Reshaping a minibinder against a clostridial YdhG-like protein

The binder covers a mixed surface on its target, a YdhG-like domain-containing protein from Clostridia. One part is a patch of aromatic and methionine side chains, and another is formed by loops rich in lysine and arginine. All structures and binding outcomes here are computed predictions rather than measurements.

Target sequence: MGAASVPEYVASLNEEQQRHIRAFIGFMNTEFPQLTNKISFSMPMWLVGKKMNEGYVAISAAKNHFSIHFSDEAFLNGLAESLPACKKGKRCINIKYGDEKSLHVVEESISDFLKLYHS

Starting binder, 93 residues: QERELFELLYVAKDSNGNAIFIFKDEDGYFIVVLMDKDKDMMIISGLDEDDLEDLLKNNGIERKDLVEVHVEFDVSEDDLVSVVSELNELFFQ

Predicted complex (target, then binder):
């Protein structure tokens, strides 16, 4: 059964996953309080506007990594060039649990991602 | 704008009313299109088998919930949202 809220999502994770996911949630909410945080498709999501097609960032936990999802493929391709050791999809990048360097690079890129959605 | 051959493999619906469409691309990676009851959609691409398993688990979907399909579409990845919109009418109307 998919989670209906962000706290429910976090509670469903094992202890290692919870630690990493809570840290990312804390980062996003502290650094980007203007974004709307909600649960969508059983994952925490931050909306730039009112609808997903107006921009989003999301995070999902997997067994061996977590994925950070971006609504713009071109942006993700550029980010992935600075993280060649991370596996990626067209709209997500996979960060192994404990890879603090890669996570830091992704976190620093989020302000640049948001500039794509001026105003 | 780049067209590819996508094979729709599986369709499911979870208890929250989200529709889930699982495709395979030409390179053998999975692409999942998720649609909620308000028709907002998300495309998740570049999934290997472990990634797909984790996604299904996180969405509360078991293999017995998957409806097996085998239909191919020669479209762009961005066009998959239009494909899924039409498929949703066929599978869940």
């Amino acid at each position: 059964m998919g989670a209906a809220s962000v706290p429910e999502y976090v509670a469903s994770l094992n202890e290692e996953q919870q630690r990493h996911i809570r840290a990312f949630i804390g980062f996003m909410n502290t650094e980007f309080p203007q974004l709307t945080n909600k649960i969508s498709f059983s994952m925490p999501m931050w909306l730039v506007g009112k609808k997903m097609n107006e921009g989003y960032v999301a995070i999902s936990a997997a067994k061996n990594h977590f994925s950070i999802h971006f609504s713009d493929e071109a942006f993700l391709n550029g980010l992935a060039e600075s993280l060649p050791a991370c596996k990626k999809g067209k709209r997500c990048i996979n960060i192994k649990y404990g890879d603090e360097k890669s996570l830091h690079v992704v976190e620093e890129s989020i302000s640049d991602f948001l500039k794509l959605y001026h105003s | 704008q780049e067209r590819e051959l996508f094979e729709l493999l599986y369709v499911a619906k979870d208890s929250n009313g989200n529709a889930i469409f699982i495709f395979k691309d030409e390179d053998g990676y999975f692409i999942v299109v998720l649609m909620d009851k308000d028709k907002d959609m998300m495309i998740i691409s570049g999934l290997d088998e472990d990634d797909l398993e984790d996604l299904l688990k996180n969405n509360g979907i078991e293999r017995k919930d998957l409806v097996e399909v085998h239909v191919e579409f020669d479209v762009s990845e961005d066009d998959l949202v239009s494909v899924v919109s039409e498929l949703n009418e066929l599978f869940f109307q």

At the start, binder N18, L34 and D36 lie against target F41, while binder M42 and I44 meet the patch around target H69. Binder S45, E77 and D78 face the loop holding target K90 and R91. Each variant carries replacements in the binder and is compared with the baseline, the best design so far.

What do S45Y, in a loop, and N59Y, in helix 1, do together?

Prediction: The pair is strongly disfavored by the calculation. S45 hydrogen-bonds to the backbone of target K90, and N59 grazes target G2, F41 and S42. The variant cannot be placed reliably on the target, so crowding by either tyrosine is only a guess. The baseline stands.

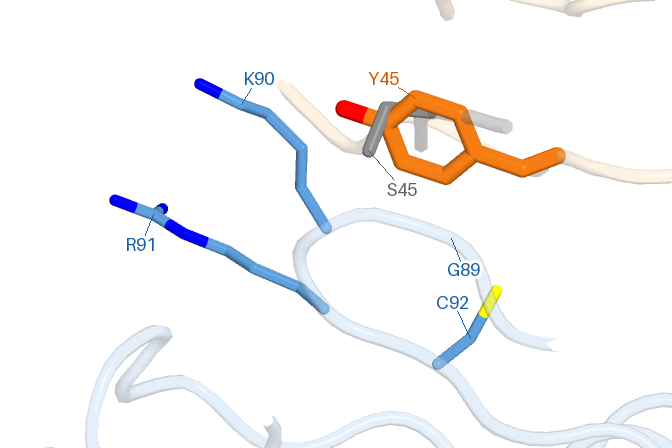
S45Y near target G89, K90, R91 and C92, with the old side chain gray, the new one orange and target residues blue. These views use one predicted model apiece and draw its polar contacts as dashes; a bond that most other predictions lack is treated as absent in the text.

How does S45D fare in that same loop?

Prediction: It is predicted to boost binding and becomes the baseline. Aspartate keeps serine's contacts with target K90, adds packing against target G89 and hydrogen-bonds to the backbone of target R91. Binder I43 also gains contact with R91. A short, negative side chain plausibly suits the backbone NH groups of this positively charged loop.

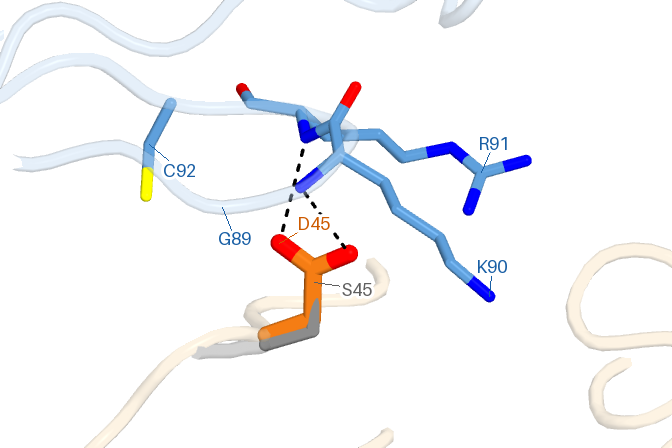
S45D beside target G89, K90, R91 and C92.

What follows from N18P in strand 2 with G60L in a loop?

Prediction: The replacements are predicted to destabilize the complex and are dropped. Position 18 still rests on target F41, and L60 meets target M1 more fully than glycine does. However, binder D40 loses its packing on target K51 and its hydrogen bond to the target M52 backbone. Proline may distort the strand, though neither replacement is tested alone.

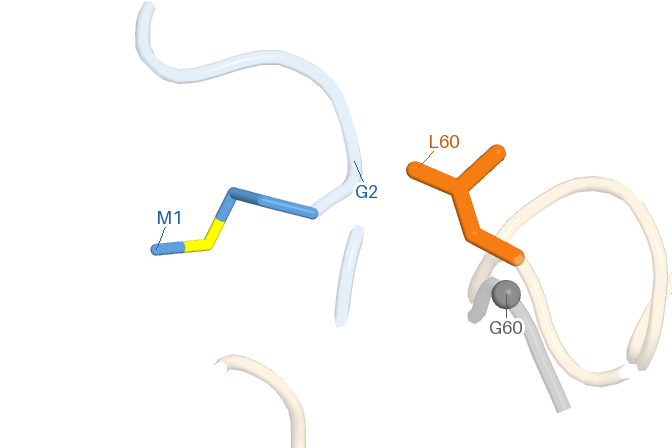
G60L with target M1 and G2.

What about N16L in a loop plus L34M in strand 3?

Prediction: The calculation favors this variant, and both replacements carry forward. N16 has no lasting target contact, whereas L16 brushes target G2, A3, A4 and S42. M34, like leucine, lies against target F41, and its flexibility may help it fit the ring. Binder S15 gains a hydrogen bond to the target G2 backbone, while other contacts lapse, including binder E4's salt bridge to target K90. The credit cannot be divided.

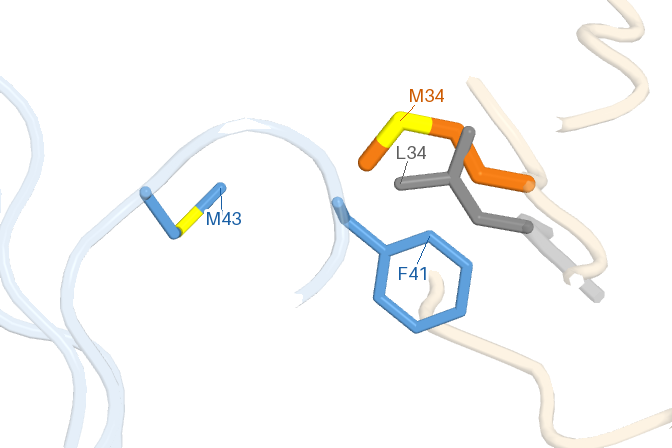
L34M beside target F41 and M43.

What happens when acids change length, with D48E in a loop and E77D in helix 2?

Prediction: Binding is predicted to diminish, so neither is kept. Position 48 retains its salt bridge to target K87. D77 still pairs with target K90 and adds target R91, but sits near the like charge of target E73. That repulsion, or the loss of binder S15's hydrogen bond, may outweigh the added bridge.

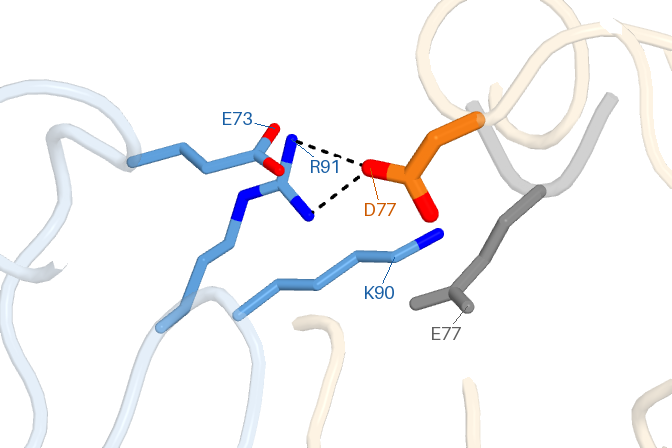
E77D among target E73, K90 and R91.

Does the extra length of D45E matter in the loop?

Prediction: This replacement is predicted to destabilize the complex greatly, and D45 stays. Glutamate still touches target K90 but loses the hydrogen bond to its backbone and the packing on target G89. Since the charge is unchanged, the exact placement of the carboxylate appears to count.

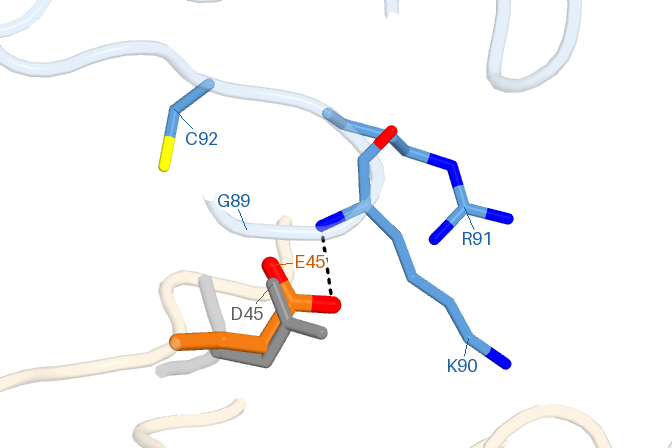
D45E facing target G89, K90, R91 and C92.

How does E77L, in helix 2, compare with the baseline?

Prediction: It is disfavored by the calculation and set aside. Leucine preserves the packing against target K90 but cannot form glutamate's salt bridge. Binder D48 and D51 also lose their bridges to target K87. Nonpolar contact alone seems a poor substitute for charge pairing here.

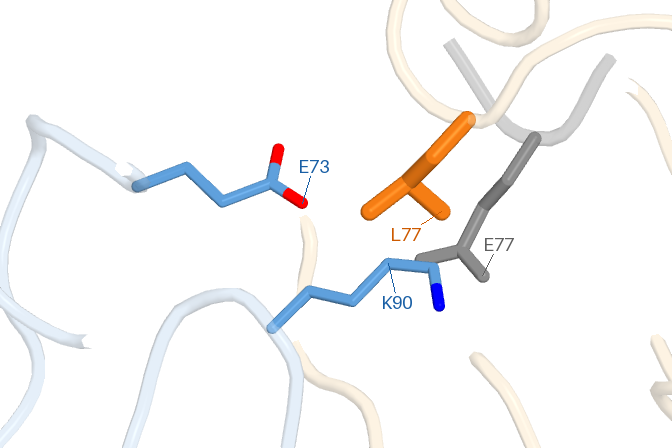
E77L near target E73 and K90.

What comes of restoring serine with D45S, alongside G46A in the same loop?

Prediction: Together they are predicted to diminish binding, leaving the baseline unchanged. Serine hydrogen-bonds to the backbone of target K90 and R91 but lacks aspartate's charge. A46 loses glycine's faint contact with target K87, and binder D48's bridge to that lysine disappears. New bridges from binder E4 and D25 to target K90 apparently do not compensate.

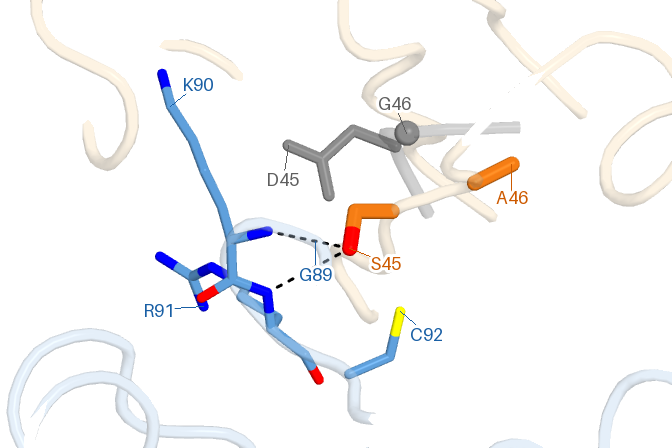
D45S and G46A with target G89, K90, R91 and C92.

What does M34E do in strand 3?

Prediction: It is predicted to diminish binding sharply, so M34 remains. Methionine lies against target F41, while the glutamate variant has no dependable bound arrangement. A likely reason is the cost of stripping water from a charge beside a nonpolar ring, where both leucine and methionine fit.

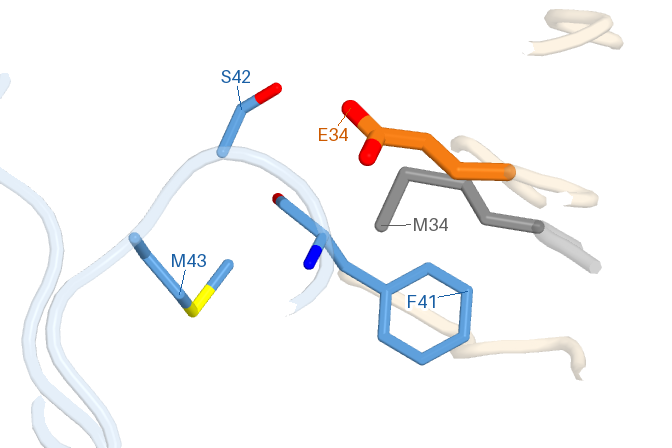
M34E next to target F41, S42 and M43.

What is the effect of E4Q in strand 1 with D27N in a loop?

Prediction: Modelled binding is essentially unchanged, and the baseline is retained. Neither position holds a persistent target contact, as an acid or as an amide, which may explain why removing these charges matters so little.

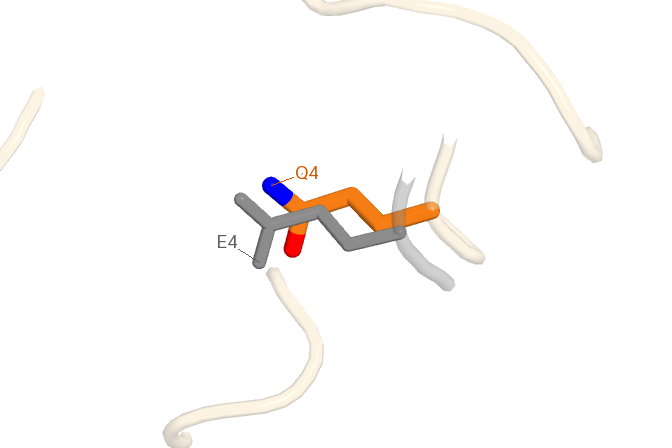
E4Q, with no target residue close enough to be drawn.

How do the loop replacement D45Y and the helix 1 replacement K57R fare?

Prediction: The calculation heavily disfavors them, and both are discarded. Tyrosine lies against target G89, K90 and C92 but gives up aspartate's hydrogen bond to the K90 backbone. The salt bridges to target K87 also vanish. Position 57 makes no stable contact either way, so tyrosine is the likelier cause, though it is not isolated.

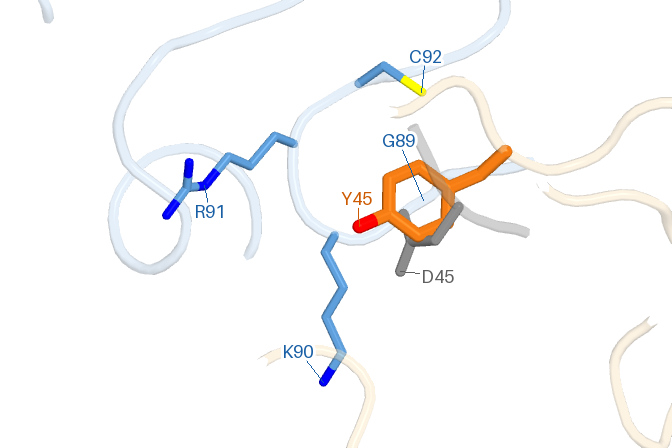
D45Y alongside target G89, K90, R91 and C92.

What results from M41R and M42L in strand 4, with D54E in helix 1?

Prediction: The set is predicted to destabilize the complex severely and is not adopted. L42 retains target F41, M43, M52 and Y56 as neighbors but lacks methionine's contact with target H69. Position 41 still only skims target F41 and M52, and E54 keeps aspartate's contacts. Leucine's shorter, branched shape or the new charge near the nonpolar patch could be responsible.

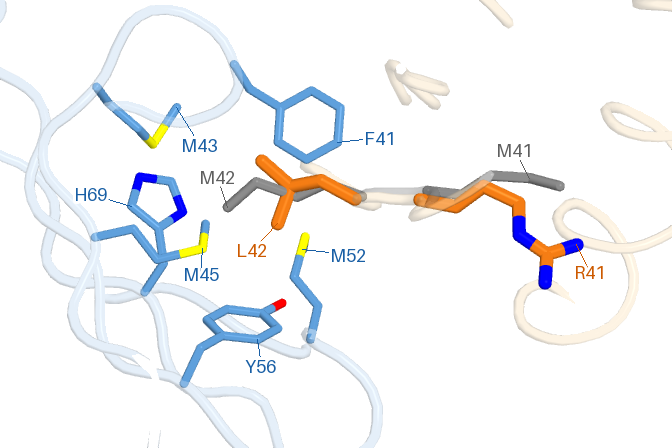
M42L and M41R with target F41, M43, M45, M52, Y56 and H69.

What if M34T and M35F in strand 3 accompany E77H in helix 2?

Prediction: Binding is predicted to diminish greatly, and the baseline holds. Beforehand, M34 rests on target F41, M35 grazes it, and E77 pairs with target K90. The variant yields no trustworthy placement to inspect. Threonine offers less nonpolar surface and histidine removes a negative charge, so both regions of the interface may suffer.

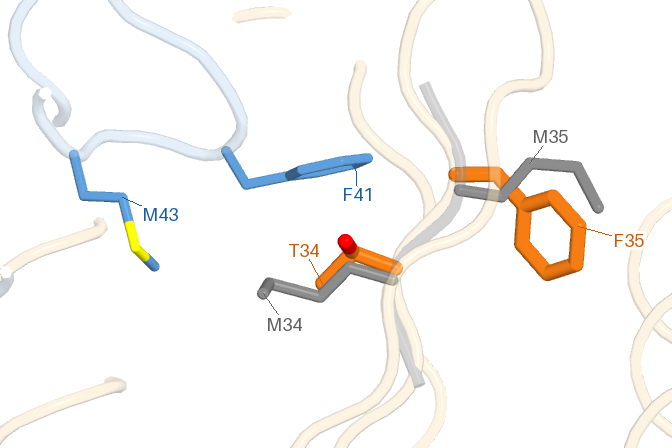
M34T and M35F near target F41 and M43, with the variant laid onto the baseline's pose.

How does strand 4 take I44Y?

Prediction: The replacement is strongly disfavored by the calculation, so I44 stays. Isoleucine sits against target H69, whereas with tyrosine the binder's position becomes uncertain. The space may be too tight for a large ring with a polar tip.

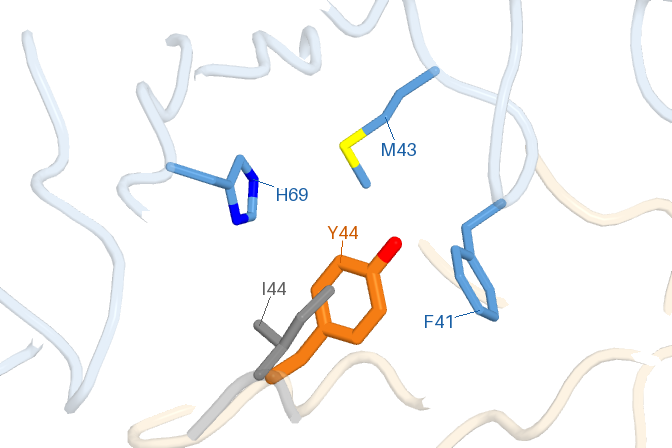
I44Y near target F41, M43 and H69.

What does threonine do in the loop, as D45T?

Prediction: It is predicted to destabilize the complex and is not kept. Threonine preserves the packing and backbone hydrogen bond with target K90, but loses contact with target G89 and carries no charge. As with serine, a hydrogen bond from a neutral side chain seems unable to match aspartate.

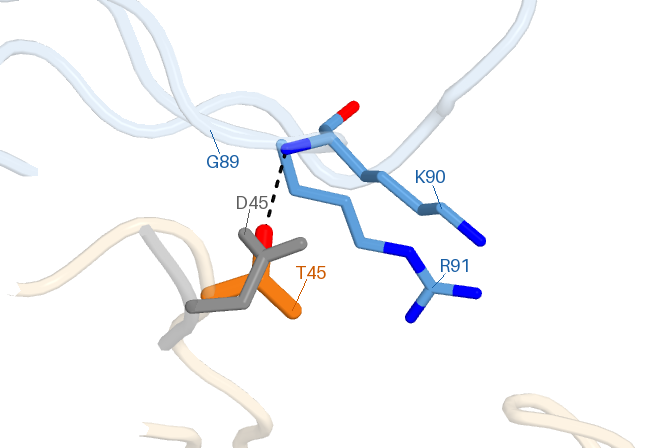
D45T beside target G89, K90 and R91.

What happens with A19L in strand 2, plus D54S and N59M in helix 1?

Prediction: The combination is predicted to stabilize the complex and becomes the baseline. M59 trades asparagine's hydrogen bond to target S42 for packing against target F41. S54, like aspartate, touches target A62 and hydrogen-bonds to the target K63 backbone, while position 19 has no regular target contact either way. Binder S15's hydrogen bond is lost. Fuller burial of target F41 is a plausible explanation, but no replacement is isolated.

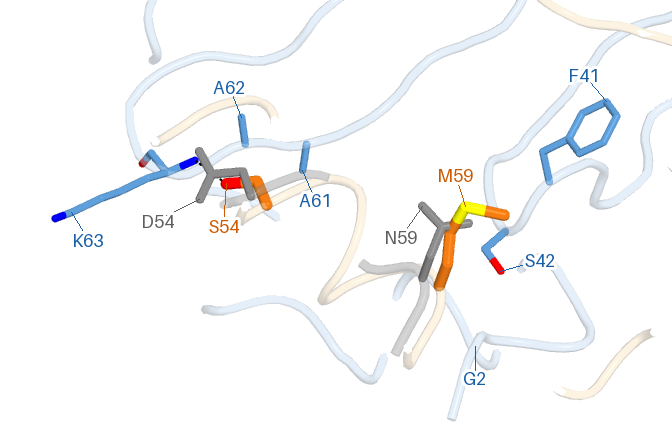
N59M and D54S with target G2, F41, S42, A61, A62 and K63.

This last variant is the best overall and is predicted to bind far better than the start, with a confidently modelled interface. It carries N16L, A19L, L34M, S45D, D54S and N59M.

Final binder: QERELFELLYVAKDSLGNLIFIFKDEDGYFIVVMMDKDKDMMIIDGLDEDDLESLLKNMGIERKDLVEVHVEFDVSEDDLVSVVSELNELFFQ

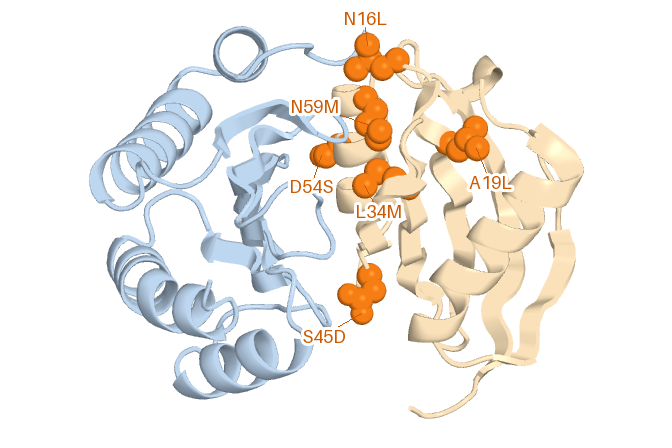
The whole final complex, with the target pale blue, the binder pale orange and side chains that differ from the start as orange spheres.

The predictions favor a binder that covers the target's aromatic patch with fitted, largely nonpolar side chains. In the best design, binder M34, M42 and M59 gather around target F41, and binder M42 and I44 reach target H69. Glutamate at 34 and tyrosine at 44 are each strongly disfavored.

At the target's basic loops, the predictions favor precisely placed acids. Binder position 45 does best with aspartate, which combines short reach, negative charge and a hydrogen bond to the target K90 backbone. Binder E77 and D78 pair with target K90 and R91, and binder D48 and D51 with target K87. The calculations argue against longer, bulkier or neutral side chains at 45, and against exchanging the charge at 77 for nonpolar packing alone.